# Redesigning a minibinder for ribosome-binding factor A

## The starting design

The target is ribosome-binding factor A from Eubacteriales, or possibly one domain of it, and the binder is a 63-residue protein with one short strand and three helices.

Target sequence: MPSNSNRIDRISEEVTRCLAELLPTVKDPRLSGPMLTVVRCEVTGDLRWCKVFLSVLGSYDEKQLKQGLKSASGFLRREVAHRLSLRYTPELIFVLDDSISRGAHISALINKLDIKPDEEDGNDADAQ

Starting binder: DDDSVYIVNLTDEEFDAIEEKLERFLEQGGTKASLRKFLDDLGEESEDAKAFAFFLKIALDEQ

Predicted complex (target, then binder):
Amino acid sequence: MPSNSNRIDRISEEVTRCLAELLPTVKDPRLSGPMLTVVRCEVTGDLRWCKVFLSVLGSYDEKQLKQGLKSASGFLRREVAHRLSLRYTPELIFVLDDSISRGAHISALINKLDIKPDEEDGNDADAQ
Amino acid sequence: DDDSVYIVNLTDEEFDAIEEKLERFLEQGGTKASLRKFLDDLGEESEDAKAFAFFLKIALDEQ
Repeated sequence: MPSNSNRIDRISEEVTRCLAELLPTVKDPRLSGPMLTVVRCEVTGDLRWCKVFLSVLGSYDEKQLKQGLKSASGFLRREVAHRLSLRYTPELIFVLDDSISRGAHISALINKLDIKPDEEDGNDADAQ
Repeated sequence: DDDSVYIVNLTDEEFDAIEEKLERFLEQGGTKASLRKFLDDLGEESEDAKAFAFFLKIALDEQ
């Protein structure tokens, strides 16, 4: 298909909805202190990765929260695959709310700058 | 189960340091390959930096 953006957007929305329903059901005490809200998910075009943007409200220990999310990831991925009938479930990248805007800003630096592609057939290699 | 999961949760100081290094690298010019190597090296600094470096590599690959 010449455009995957509409399909990827729809998959991303379905994963967002699915994870928003599943995350509150996880009974890991490391996840029970703060209120965790799925803001959105963004699935990559190759369907290998899913960025899960989480809002975290309330007090928490960062190490325990990370360990809880790592522990829950297998369950979450399996349930997403089941509900969406996927052969392969994207791997999850959790981006917590203090990192959402900073991460997006730094990622935009990569997108705004004119980075030269590798392996061009050019006249002078140094000038590419 | 398989623990193939990345969690991005950096402090402001860590973001500031990474942003400064990236800006300096990009000001000198570069290729996708050299930027990917820079991100690989960045990811060796800590587990949190590894997750963020991978997050940035995804953005690079989608460019």

All structures and binding outcomes here are computational predictions, and none has been measured.

The binder's strand, Tyr6 to Val8, pairs with the edge of the target's sheet at Phe94 and Leu96. Its first helix lies along the target helix that carries Arg102, Ile106 and Leu109. Its third helix covers both that helix and the sheet, around the target's Trp49 and Val95. Each trial makes one or more swaps in the best design so far, called the incumbent, and is compared with it.

## Trial 1: Alanine in place of Val5

With alanine in place of Val5, the design is more likely to bind, by the model. Valine, in the loop before the binder's strand, rests against the target's Lys70. Alanine keeps that contact and adds the target's Phe94, although binder Leu26 loses the target's Ile115. The smaller side chain may let the loop settle closer to the sheet. This variant becomes the incumbent.

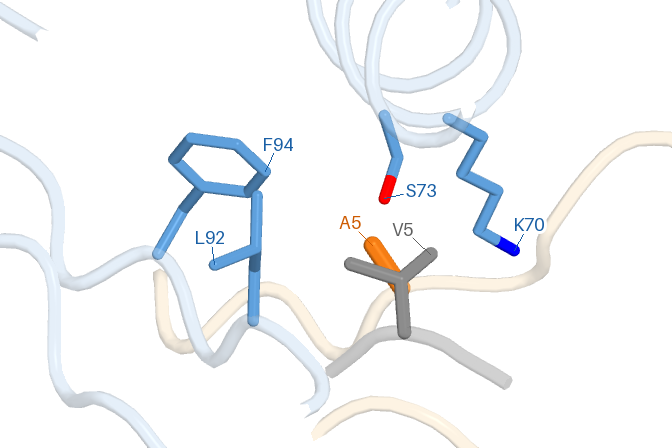
Alanine in place of Val5 near target Lys70 and Phe94, with the old side chain gray, the new one orange and target residues blue. The close-ups each come from a single predicted structure, whose polar contacts are dashed; the discussion ignores those that don't recur across predictions.

## Trial 2: Leucine in place of Glu62

Leucine in place of the binder's Glu62 lowers the modelled likelihood of binding. The glutamate, at the end of the third helix, touches target Thr44 and hydrogen-bonds to the backbone of target Gly45. Leucine cannot make that bond and finds no lasting partner. Binder Gln63 also loses its bond to target Ile110, suggesting a loosened chain end. The swap is dropped.

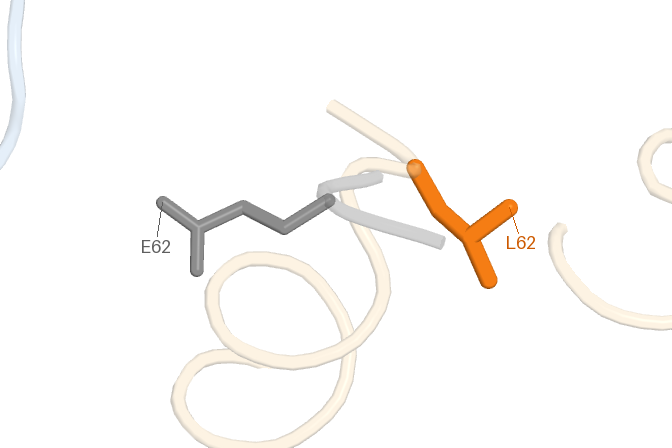
Leucine in place of binder Glu62, with the old binder overlaid on the new pose and no target residue near enough to draw.

## Trial 3: Lysine in place of Tyr6, histidine in place of Phe25

Lysine in place of Tyr6 and histidine in place of Phe25 leave the design about as likely to bind, by the model. Lysine gives up the tyrosine's contact with target Trp49 but keeps Ile93 and the backbone bonds to Leu92 and Phe94. Strand pairing may therefore matter more here than the ring. Position 25, in the first helix, has no regular target contact either way. Neither swap is kept.

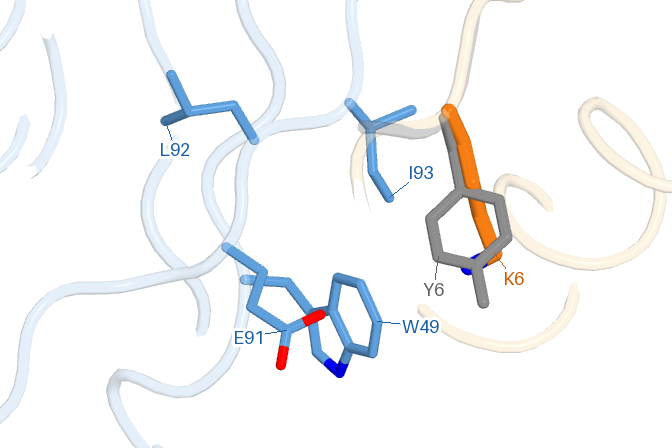
Lysine in place of Tyr6, beside target Trp49, Leu92 and Ile93.

## Trial 4: Asparagine in place of Asp3

Asparagine in place of Asp3 makes no real difference to predicted binding. The aspartate, in the opening loop, only grazes target Lys70 and Ser73. Asparagine hydrogen-bonds to Ser73 through the backbone, but a bond near a free chain end may be worth little. The incumbent stays.

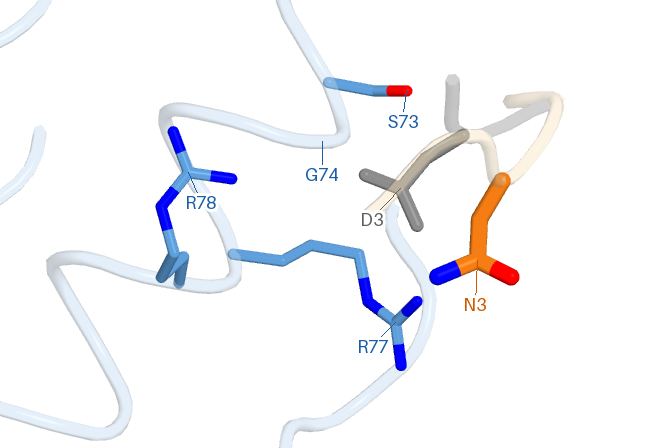
Asparagine in place of Asp3, near target Ser73, Gly74, Arg77 and Arg78.

## Trial 5: Phenylalanine in place of Leu39, tyrosine in place of Phe55

The model finds binding more likely with phenylalanine in place of Leu39 and tyrosine in place of Phe55. From the second helix, the larger Phe39 reaches target Ile110, which Leu39 does not, while binder Leu35 loses that contact. In the third helix, Tyr55 keeps the ring's packing against target Lys51, Val95 and Gly103, and its hydroxyl adds a bond to the backbone of Ala104. Either swap could explain the gain, and both are carried forward.

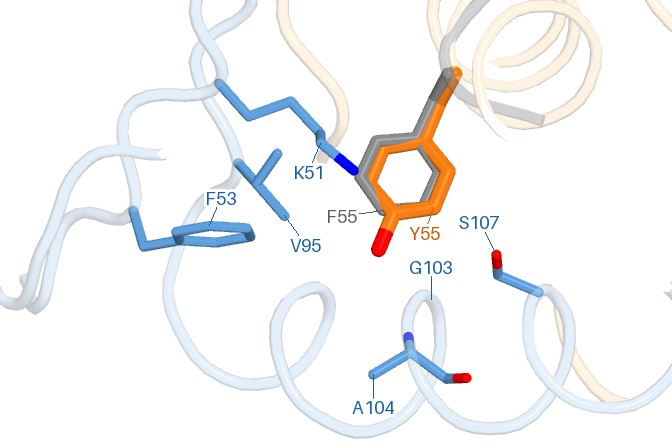
Tyrosine in place of Phe55, among target Lys51, Val95, Gly103 and Ala104.

## Trial 6: Phenylalanine in place of Leu26, arginine in place of Tyr55

With phenylalanine in place of Leu26 and arginine in place of Tyr55, the design is far less likely to bind, by the model. No reliable complex emerges, so new contacts cannot be read. Phenylalanine may crowd the spot where Leu26 meets target Leu109 and Leu113, and arginine would bring positive charge to a largely nonpolar site beside target Lys51. Their effects cannot be separated, and both are discarded.

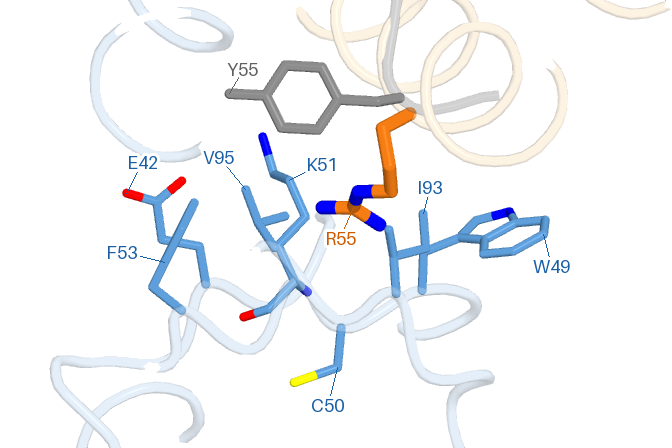
Arginine in place of Tyr55, overlaid on the earlier pose near target Lys51, Phe53 and Val95.

## Trial 7: Lysine in place of Glu23

The predicted chance of binding is essentially unchanged by lysine in place of Glu23. Both residues lean on target Leu109 from the first helix, probably through their carbon chains, so the charge at the tip appears unimportant. Glu23 is retained.

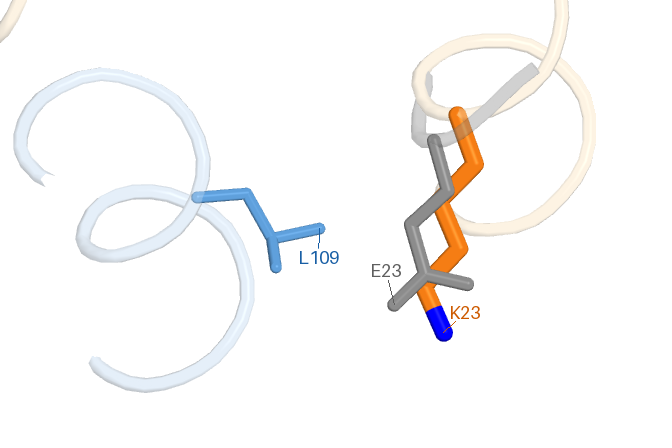
Lysine in place of Glu23, next to target Leu109.

## Trial 8: Asparagine in place of Asp12

Asparagine in place of Asp12 makes binding more likely, by the model. The aspartate, early in the first helix, forms a salt bridge with target Arg102 but also sits near the negative target Asp98. Neutral asparagine still hydrogen-bonds to Arg102, and relief from repulsion plausibly outweighs the lost bridge. Binder Leu26 also regains target Ile115. Asn12 joins the incumbent.

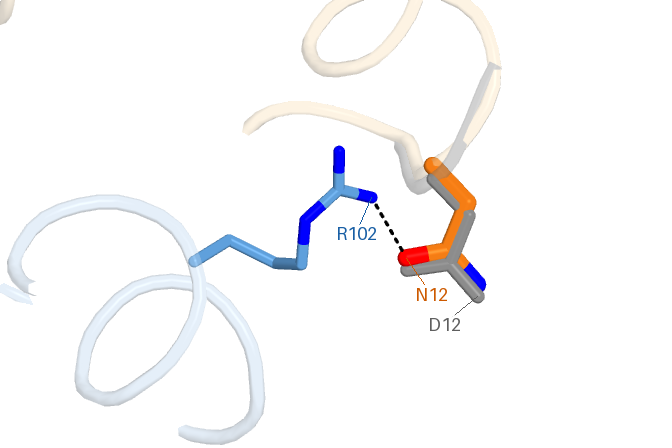
Asparagine in place of Asp12, facing target Arg102.

## Trial 9: Valine in place of Ile7

Valine in place of Ile7 is less likely to bind, by the model. Both strand residues touch target Lys66, Leu69, Lys70, Phe94 and Leu96, so the local contacts do not explain the decline, though the shorter valine may fill this pocket less fully. Farther away, binder Lys32 and Ala33 lose backbone bonds to the target's tail. Ile7 stays.

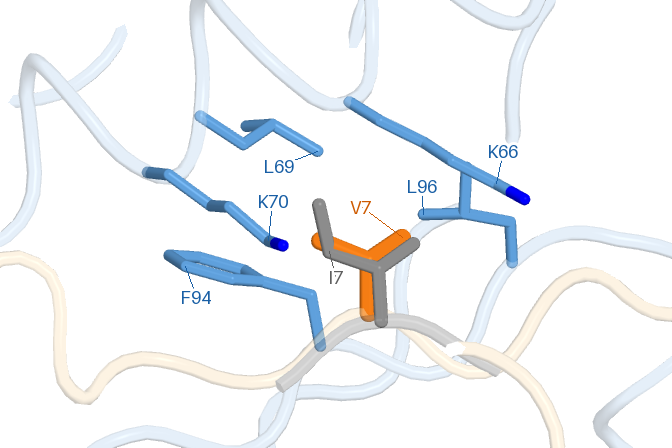
Valine in place of Ile7, surrounded by target Lys66, Leu69, Lys70, Phe94 and Leu96.

## Trial 10: Glycine in place of Asp16, proline in place of Glu19

Binding becomes far less likely in the model with glycine in place of Asp16 and proline in place of Glu19. Both salt bridges to target Arg102 disappear, as does Glu19's hydrogen bond to target His105. Glycine has no steady partner, and proline merely rests on target His105 and Ile106. Both residues also tend to destabilize helices, so the first helix itself may suffer. The pair is rejected.

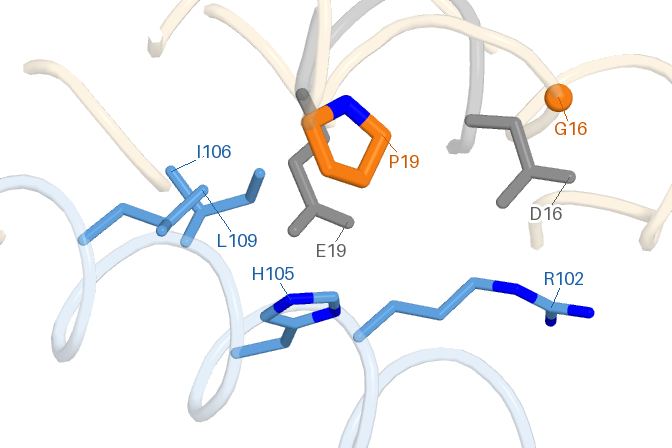
Glycine in place of Asp16 and proline in place of Glu19, opposite target Arg102, His105 and Ile106.

## Trial 11: Asparagine in place of Ala5, methionine in place of Tyr6

Asparagine in place of Ala5, together with methionine in place of Tyr6, sharply reduces the predicted likelihood of binding. Asparagine loses alanine's packing on target Lys70 and Phe94. Methionine keeps target Ile93 and the backbone bond to Phe94, but loses Trp49 and the bond to Leu92. Since trial 3 tolerates losing Trp49, suspicion falls on position 5 and the frayed strand pairing, though neither swap is tested alone. The incumbent stands.

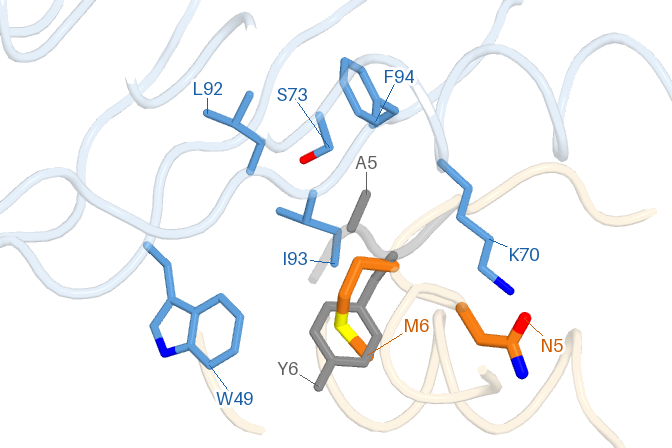
Asparagine in place of Ala5 and methionine in place of Tyr6, near target Trp49, Lys70, Leu92 and Phe94.

## Trial 12: Leucine in place of Gly29 and of Glu62

A variant with leucine in place of both Gly29 and Glu62 is far less likely to bind, by the model, and yields no trustworthy pose. Trial 2 already suggests a cost to removing the glutamate's bond to target Gly45. Gly29 has no steady target contact, but its loop may need a backbone bend that leucine adopts poorly. Neither swap survives.

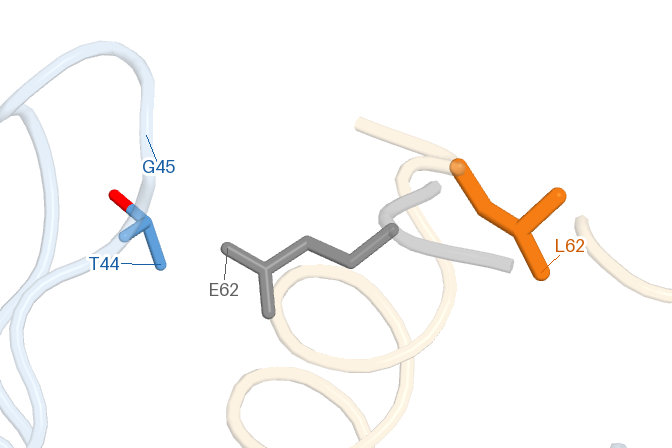
Leucine in place of binder Glu62, overlaid on the earlier pose beside target Thr44 and Gly45.

## Trial 13: Valine in place of Thr31

The model rates binding less likely with valine in place of Thr31. Threonine brushes the target's tail from Ile115 to Asp118, whereas valine makes no lasting contact, and binder Lys32 loses its backbone bonds to target Lys116 and Asp118. A threonine just before a helix often caps it with its hydroxyl, so valine may unsettle the start of the second helix. Thr31 remains.

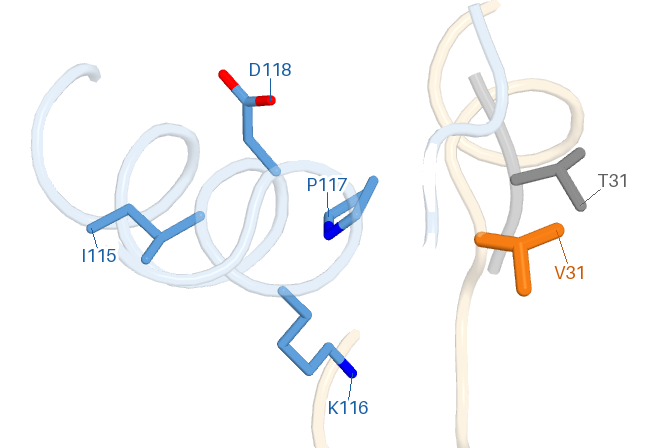
Valine in place of Thr31, alongside target Ile115, Lys116, Pro117 and Asp118.

## Trial 14: Tryptophan in place of Glu47

Tryptophan in place of Glu47 leaves the design much less likely to bind, by the model. The glutamate reaches from the third helix to form a salt bridge with target Lys70, while tryptophan finds no steady partner. This single swap suggests that the site needs complementary charge more than nonpolar bulk. It is dropped.

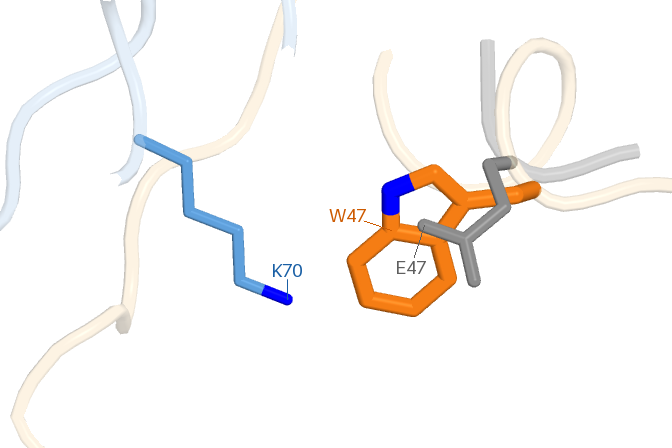
Tryptophan in place of Glu47, near target Lys70.

## Trial 15: Lysine in place of Ala5, histidine in place of Tyr55

Predicted binding is far less likely with lysine in place of Ala5 and histidine in place of Tyr55. The complex is too uncertain to show new contacts. Lysine would put a long, positive side chain beside target Lys70, and histidine may be too short and polar to replace tyrosine against target Val95 and Ala104. Either could be responsible, and both are set aside.

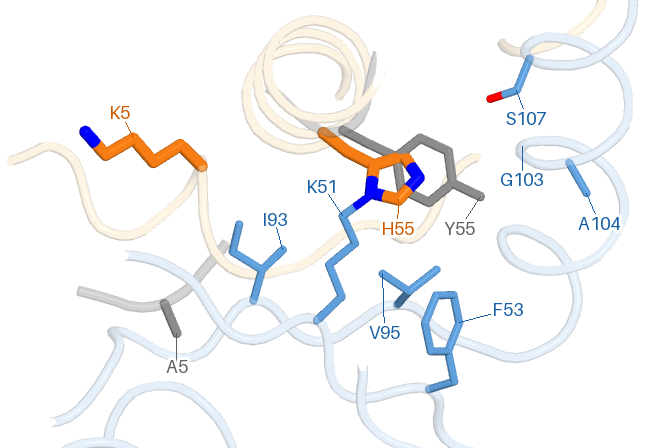
Histidine in place of Tyr55, near target Lys51, Val95, Gly103 and Ala104.

## Trial 16: Asparagine in place of Asp3, proline in place of Gly30

With asparagine in place of Asp3 and proline in place of Gly30, the design is more likely to bind, by the model. Position 3 still only skims the target near Lys70. Proline gives up glycine's backbone bond to target Lys116 and lightly touches Ile115. Elsewhere, binder Leu60 gains target Ile110 and Gln63 bonds to target Leu113, while Glu19 and Leu26 lose some packing.

These mixed changes offer no clear explanation. Asn3 alone is neutral in trial 4, hinting that proline helps by stiffening its loop, but that comparison uses an earlier incumbent. Both swaps are carried forward.

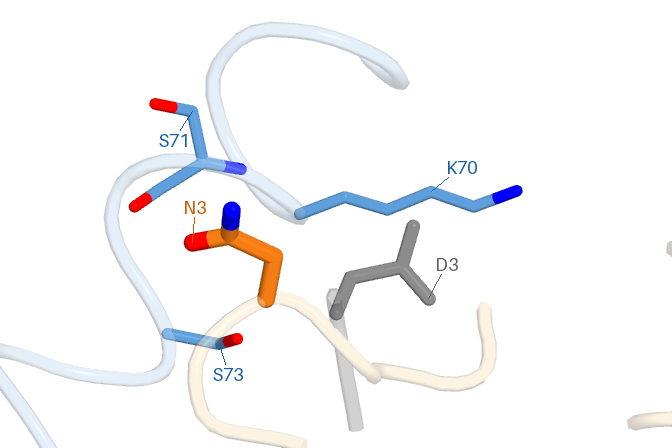
Asparagine in place of Asp3, near target Lys70, Ser71 and Ser73.

## Trial 17: Glutamate in place of Leu10, valine in place of Leu22

Glutamate in place of Leu10 and valine in place of Leu22 make binding far less likely, by the model, and no dependable pose is found. Leu10 bonds to target Ser99 through its backbone, but its side chain may support the binder's core, where a charge would be costly. Valine is shorter and less suited to a helix than Leu22, which rests on target Leu109. The cause is unresolved, and both leucines stay.

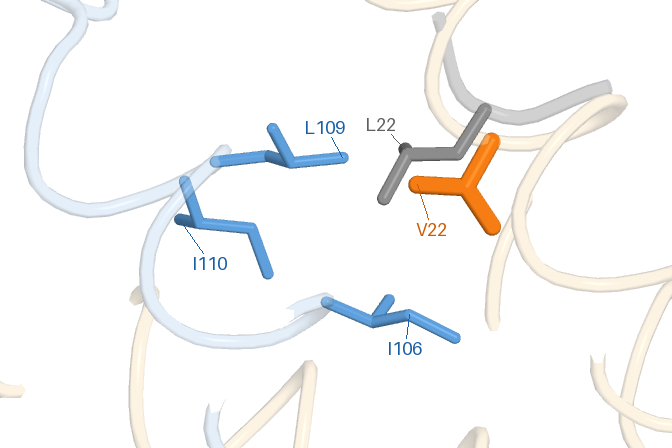
Valine in place of Leu22, overlaid on the earlier pose near target Ile106, Leu109 and Ile110.

## Trial 18: Valine in place of Ile7, arginine in place of Lys37

The modelled chance of binding falls with valine in place of Ile7 and arginine in place of Lys37. Valine again keeps isoleucine's partners, and position 37, in the second helix, has no regular target contact either way. Binder Asn9 loses a hydrogen bond to the target's Glu62, while binder Asp48 is no longer near that like charge. Trial 9 points to valine as the likelier cause. Neither swap is adopted.

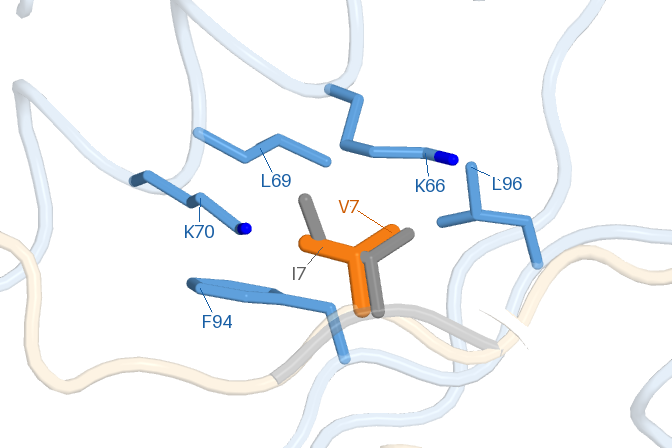
Valine in place of Ile7, against target Lys66, Leu69, Lys70, Phe94 and Leu96.

## The resulting design

The best design overall comes from trial 16 and carries Asn3, Ala5, Asn12, Pro30, Phe39 and Tyr55. By the model, it is far more likely to bind than the starting design, and its interface is predicted with confidence.

Final binder: DDNSAYIVNLTNEEFDAIEEKLERFLEQGPTKASLRKFFDDLGEESEDAKAFAFYLKIALDEQ

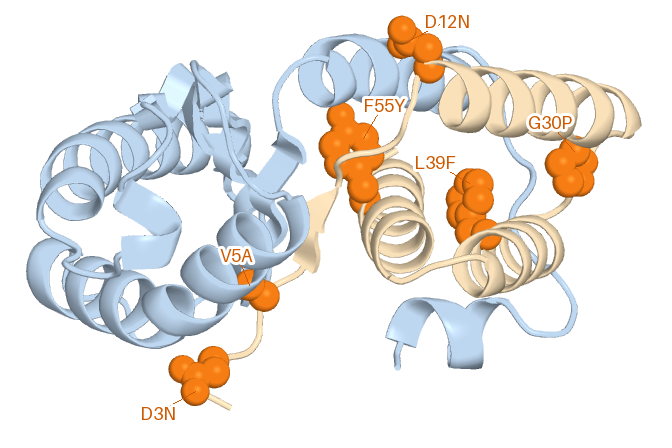
The whole final complex, with the target pale blue, the binder pale orange and side chains that differ from the start as orange spheres.

## What this target wants from a binder

At the target's sheet, the predictions favor a paired strand at binder positions 6 to 8, preceded by a small alanine at 5. Position 7 prefers isoleucine to valine in the pocket by target Leu69, Phe94 and Leu96, while position 6 can accept lysine when the backbone pairing holds.

Along the target helix from Gly103 to Leu113, the favored design presents nonpolar side chains at binder positions 15, 22, 26, 39, 52, 56 and 60, several of them never varied. Tyrosine at 55 bridges sheet and helix and adds a hydrogen bond, though its gain is seen only alongside Phe39.

Around these patches, the predictions favor acids at binder positions 16 and 19 for target Arg102 and at 47 for target Lys70, but neutral asparagine at 12, near target Asp98. They also favor binder Glu62 for the backbone of target Gly45, and Thr31, following Pro30, beside the target's tail.

They disfavor replacing Thr31, Glu47 or the binder's Glu62 with nonpolar residues. On the weaker evidence of paired swaps, they also argue against larger polar side chains at 5, arginine or histidine at 55, a charge at 10, resizing the leucines at 22 and 26, and glycine or proline within the first helix.